How can a small protein grip a surface that is content in water? The site on this target, an N-acetyltransferase domain-containing protein from Bacteroidota, is largely loops, crowded with acidic side chains and dotted with aromatic rings. A binder that covers a carboxylate strips away its water and must offer something in return. Every structure and every change in binding described here comes from a computational model, not from measurement.

Target sequence: MGLKLIEDREFERDYELDDDGREITIVFDEWDYTFSFRENGERIGDEFVFIDESGNEEKYLLARMFSPFPGSGIGQAVLEMFIDITGASIYTRRNDGIVRDDGSNLIDGAPRFVAKMQKLGLIEEWD

Starting minibinder: MEPSPWKVIPEARYLRYLAGYNVEEATYFDDGSVRIKLRNGSEYELRRDPATGRYYAQRLARPAQ

Each variant is compared with the parent, the best design up to that point. All edits are to the binder.

Problem: Does Pro10Tyr + Tyr17Leu + Asn22Ser affect how the binder holds the target?

Solution: It seems to: predicted binding weakens, and the parent stays. In the parent, loop residue Pro10 grazes target Gly55 and Glu57, Tyr17 in the first helix hydrogen-bonds to the backbone of target Glu30, and loop residue Asn22 hydrogen-bonds to target Glu10. The variant has no reliable pose, so no single edit can be blamed.

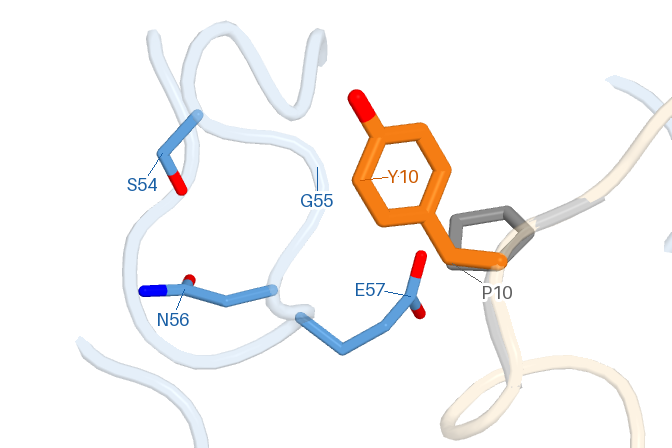
Pro10Tyr near target Gly55 and Glu57, overlaid on the parent's pose, with the old side chain gray, the new one orange and target residues blue. Only one of the repeated predictions is pictured each time, with dashes for its possible hydrogen bonds; the text counts only contacts that most of the models share.

Problem: Does Tyr44Lys + Ala57Leu + Arg59Leu leave the target more firmly bound?

Solution: No, less firmly, by prediction. All three original strand residues rest against target Trp31, while Tyr44 also hydrogen-bonds to target Glu30 and Arg59 forms a salt bridge with target Asp29. The model cannot place the variant with confidence, perhaps because so much of one patch changes at once.

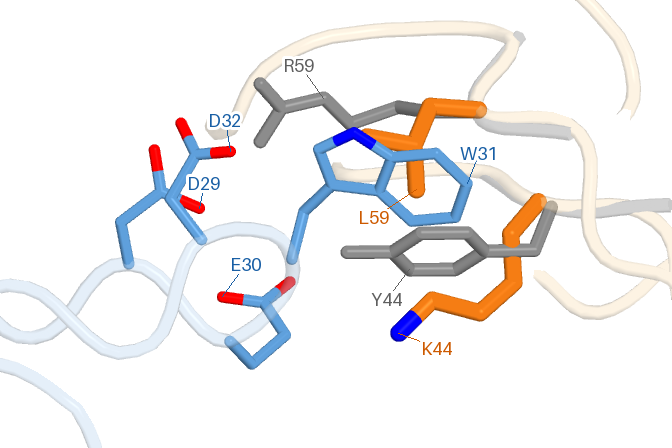
Arg59Leu and Tyr44Lys, overlaid on the parent's pose, near target Asp29, Glu30 and Trp31.

Problem: What is the verdict on Pro10Ser: tighter, looser or the same?

Solution: Tighter, in the model, and this becomes the parent. Serine hydrogen-bonds to target Glu57 through both side chain and backbone. Proline has neither a hydroxyl nor a backbone NH to offer, which may explain the gain. Nearby, binder Arg13 gains a hydrogen bond to the backbone of target Trp31, while binder Arg16 loses its salt bridge to Glu57.

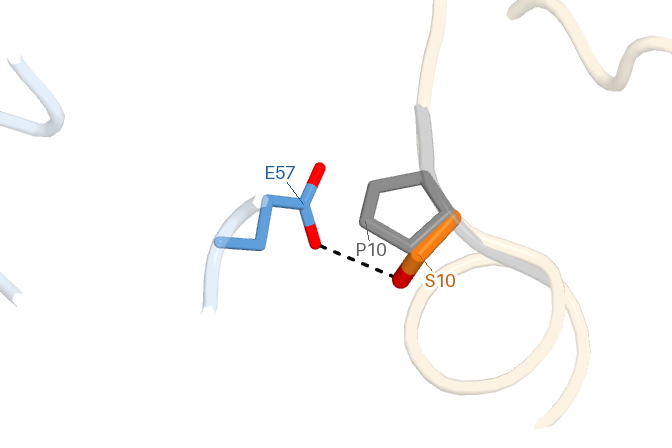
Pro10Ser beside target Glu57, with the old binder laid onto the new pose.

Problem: What binding outcome is expected for Leu38Tyr?

Solution: Likely improved, and the edit is kept. Old and new side chains on the second strand both lie against target Phe11 and Glu30. Binder Asn22 gains contact with Phe11, and binder Asn40 loses a hydrogen bond to Glu30. The broader ring may fit better, though the contacts do not establish why.

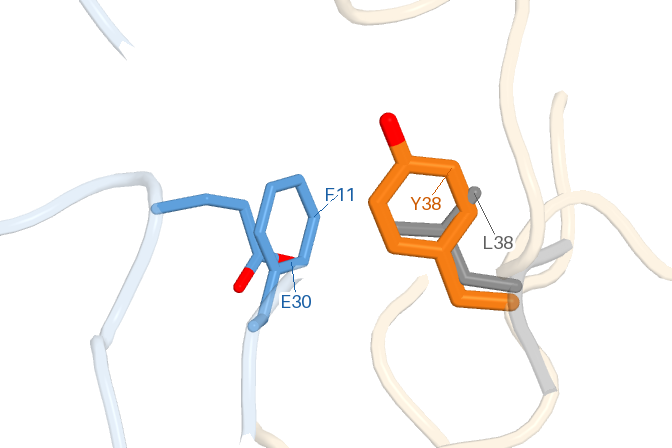
Leu38Tyr beside target Phe11 and Glu30.

Problem: Does Ser10Lys make a difference to binding?

Solution: It appears to: modelled binding weakens, so serine stays. Lysine keeps the backbone hydrogen bond to target Glu57 and leans on that residue and target Asn56. It gives up serine's side-chain hydrogen bond without forming a salt bridge, apparently a poor trade in this parent.

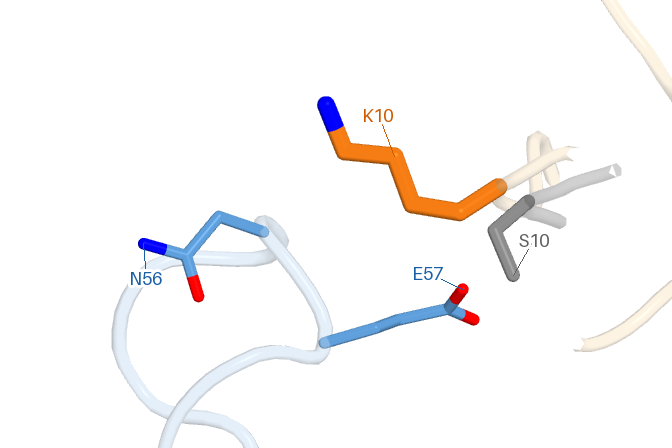
Ser10Lys beside target Asn56 and Glu57.

Problem: Is the target held more firmly after Tyr38Arg?

Solution: No, the prediction is much less firmly. Arginine forms a salt bridge with target Glu30 but abandons the packing on target Phe11. Binder Ser42 loses its hydrogen bond to Glu30, and binder Asn22 loses its backbone hydrogen bond to target Glu10. With tyrosine ahead of both leucine and arginine, this position seems to value a ring above a charge.

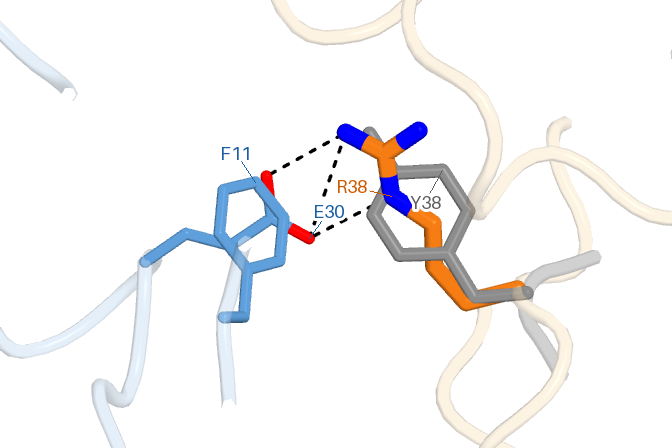
Tyr38Arg beside target Phe11 and Glu30.

Problem: Is binding tighter, looser or unchanged with Asn22Arg?

Solution: Looser, as computed. Arginine makes a salt bridge with target Glu10, but asparagine's side-chain hydrogen bond there goes, as does its bond to the backbone of target Arg9. Binder Tyr38 also lifts off target Phe11 and Glu30. The longer side chain may disturb its neighbours more than the charge pair repays.

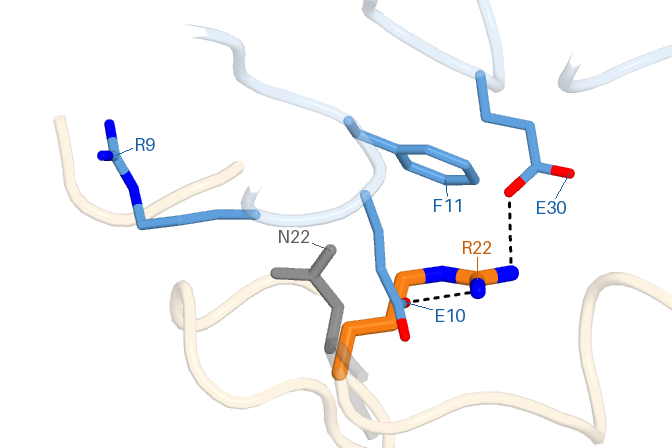
Asn22Arg among target Arg9, Glu10, Phe11 and Glu30.

Problem: How is Ile9Leu + Arg13Lys + Ala57Asn expected to compare with the parent?

Solution: Likely much impaired. In the parent, loop residue Ile9 only brushes target Glu57, and binder Ala57 touches target Trp31. Helical Arg13 does more, pairing with Glu57, lying against target Tyr33 and hydrogen-bonding to the Trp31 backbone. Losing its guanidinium is a plausible cause, but the edits come together and yield no dependable pose.

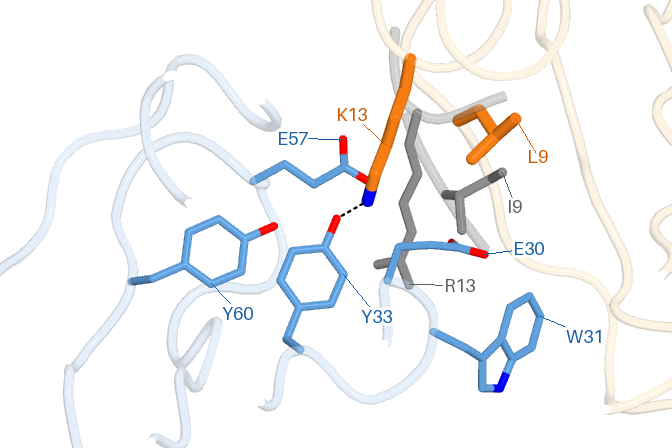
Arg13Lys and Ile9Leu near target Trp31, Tyr33 and Glu57.

Problem: Does Tyr21His affect binding?

Solution: It seems to: predicted binding weakens. In this loop, tyrosine lies against target Arg9 and Glu10 and makes a backbone hydrogen bond to Glu10. Histidine keeps only that bond, suggesting that the smaller ring covers too little surface.

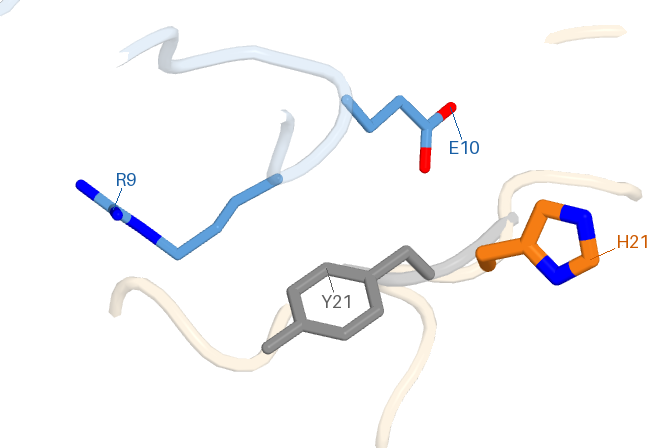
Tyr21His beside target Arg9 and Glu10.

Problem: Does Tyr21Glu give a firmer hold than the parent has?

Solution: No, the modelled hold is less firm. Glutamate adds a hydrogen bond to the backbone of target Glu10, but brings a negative charge close to that residue's own and loses the packing on target Arg9. Both probably count against it.

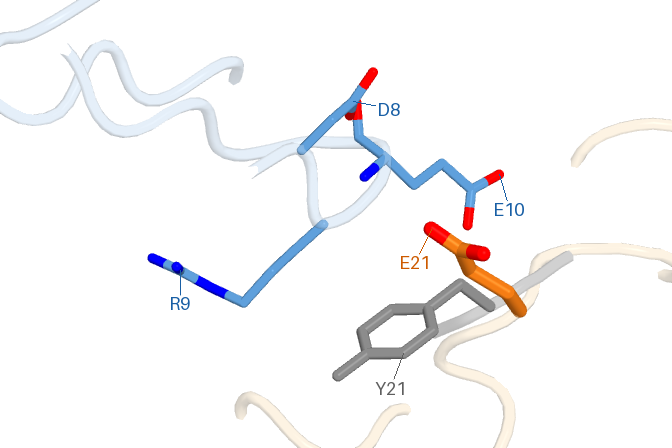
Tyr21Glu near target Asp8, Arg9 and Glu10.

Problem: Tighter, looser or the same: what does Asn40Arg give?

Solution: Tighter, by prediction, and it is carried forward. Asparagine in this loop scarcely reaches target Phe11 and Glu30. Arginine forms salt bridges with target Glu12 and Glu30 and hydrogen-bonds to the backbone of target Phe28. It likely succeeds because it adds these partners at no cost to other contacts.

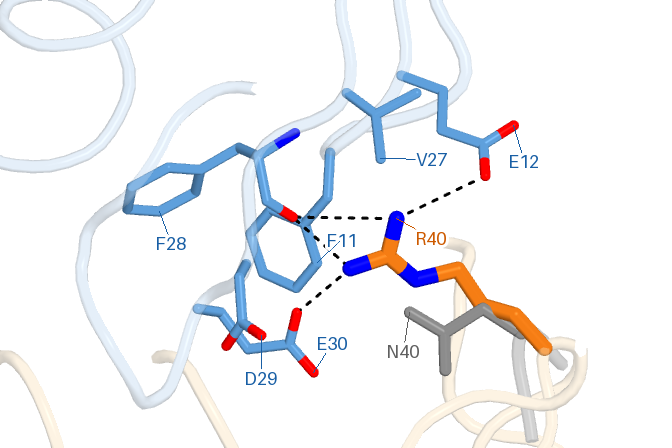
Asn40Arg among target Glu12, Phe28 and Glu30.

Problem: What is the expected outcome of Tyr21Arg?

Solution: Likely impaired. Arginine retains the packing and backbone hydrogen bond at target Glu10, but loses tyrosine's contact with target Arg9. It finds no salt bridge here, so nothing seems to offset the loss.

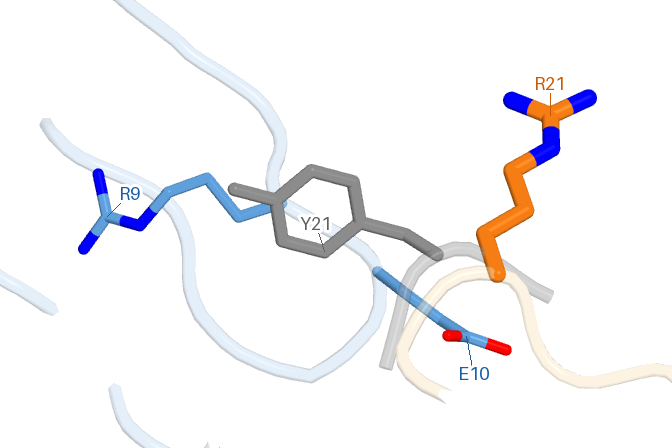
Tyr21Arg beside target Arg9 and Glu10.

Problem: Does Tyr21Arg + Asn22Ser + Ala64Asp change binding?

Solution: It seems to: computed binding improves, and all three edits enter the parent. Arg21 now forms a salt bridge with target Asp8, while Ser22 preserves the backbone and side-chain hydrogen bonds to target Glu10. Position 64, in the tail, makes no lasting contact either way. Since Tyr21Arg alone fares worse than the same parent, its companions matter. Perhaps the smaller serine lets the arginine reach Asp8, but no variant isolates that effect.

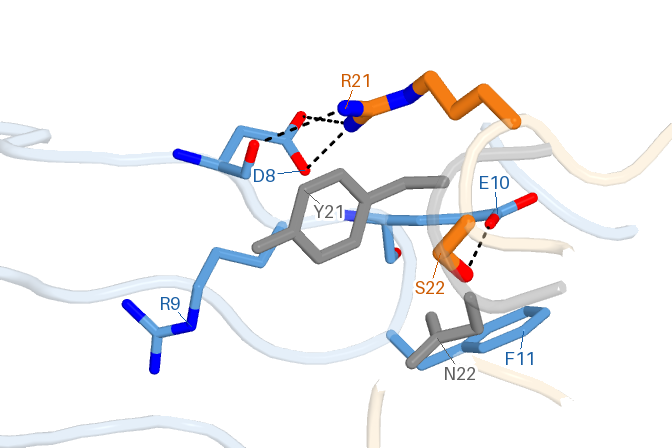
Tyr21Arg and Asn22Ser near target Asp8, Arg9, Glu10 and Phe11.

Problem: Does Tyr17Leu + Lys37Arg + Arg62Glu leave the target more firmly bound?

Solution: No, less firmly, according to the model. Leucine cannot make Tyr17's hydrogen bond to the backbone of target Glu30 and hardly touches that residue. In the tail, Glu62 forfeits Arg62's salt bridge with target Asp32. Strand position 37 has no steady target contact before or after. Either lost interaction could explain the decline.

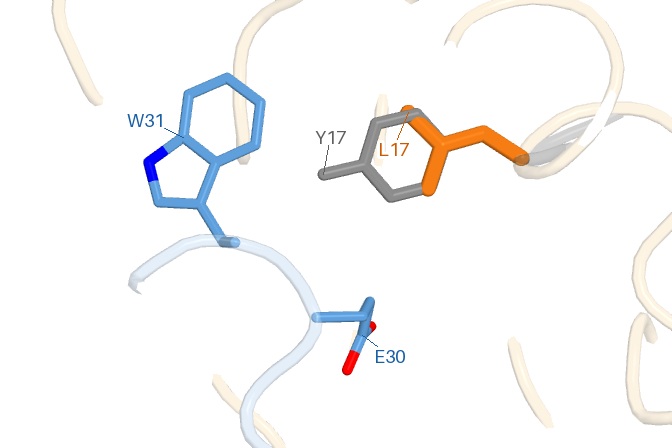
Tyr17Leu near target Glu30 and Trp31.

Problem: What is the verdict on Met1Gln + Ser10Lys + Lys37Arg?

Solution: Tighter, as predicted, making this the parent. Lys10 again trades serine's side-chain hydrogen bond for contact with target Asn56, keeping its backbone bond to target Glu57. Positions 1 and 37 make no persistent target contact, and binder Ser22 gains packing on target Glu10. Ser10Lys alone weakens an earlier parent, and the contacts do not explain the reversal, so the credit belongs to the combination.

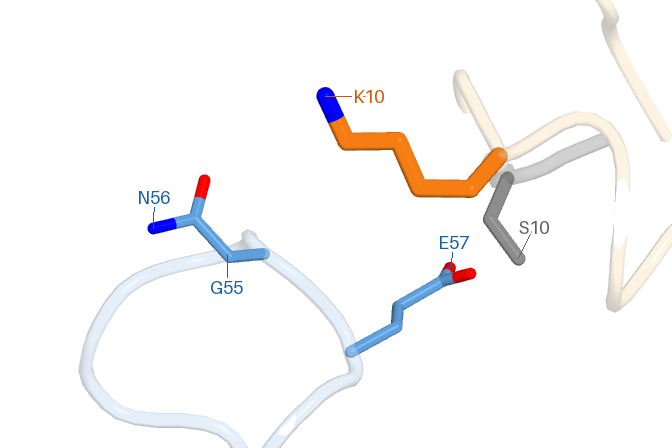
Ser10Lys near target Gly55, Asn56 and Glu57.

Problem: What binding outcome is expected for Tyr44Trp?

Solution: Likely severely impaired, and the parent stays. Tyr44, on the third strand, hydrogen-bonds to target Glu30 and nestles against it and target Trp31. Tryptophan is bulkier and lacks the hydroxyl. Either difference could matter, but no trustworthy pose emerges to tell them apart.

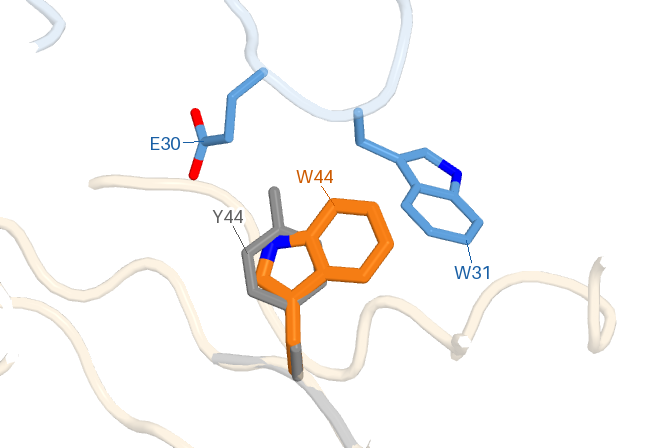
Tyr44Trp, overlaid on the parent's pose, near target Glu30 and Trp31.

The best design overall carries Met1Gln + Pro10Lys + Tyr21Arg + Asn22Ser + Lys37Arg + Leu38Tyr + Asn40Arg + Ala64Asp. Its modelled interface is confident, and it is predicted to bind far better than the start.

Final minibinder: QEPSPWKVIKEARYLRYLAGRSVEEATYFDDGSVRIRYRRGSEYELRRDPATGRYYAQRLARPDQ

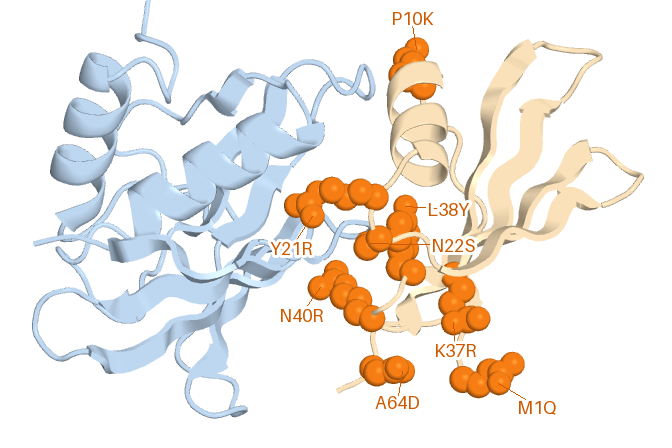
The final complex, with the target pale blue, the binder pale orange and side chains that differ from the start as orange spheres.

What does this target want? The predictions favor a core built around its Phe11, Glu30 and Trp31. On the binder, that means tyrosine at 38 to cover Phe11, tyrosines at 17 and 44 and serine at 42 to hydrogen-bond to Glu30, and alanine at 57 against Trp31. Around this core they favor arginines that reach acids: binder position 40 to target Glu12 and Glu30, 13 to Glu57, and 59 and 62 to the Asp29 and Asp32 patch. Of these, only position 40 is tested alone.

The binder's loops depend on context. Position 10 appears to need a backbone NH for target Glu57, with serine or lysine preferred according to the rest of the design. Position 21 favors tyrosine unless an arginine there reaches target Asp8, and 22 favors a short polar side chain for target Glu10.

The predictions argue against replacing Tyr44 with tryptophan, putting an acid at 21, or forcing arginine into 22 or 38. Even on so acidic a surface, a new salt bridge seems a poor bargain when it disrupts the packing and hydrogen bonds around it.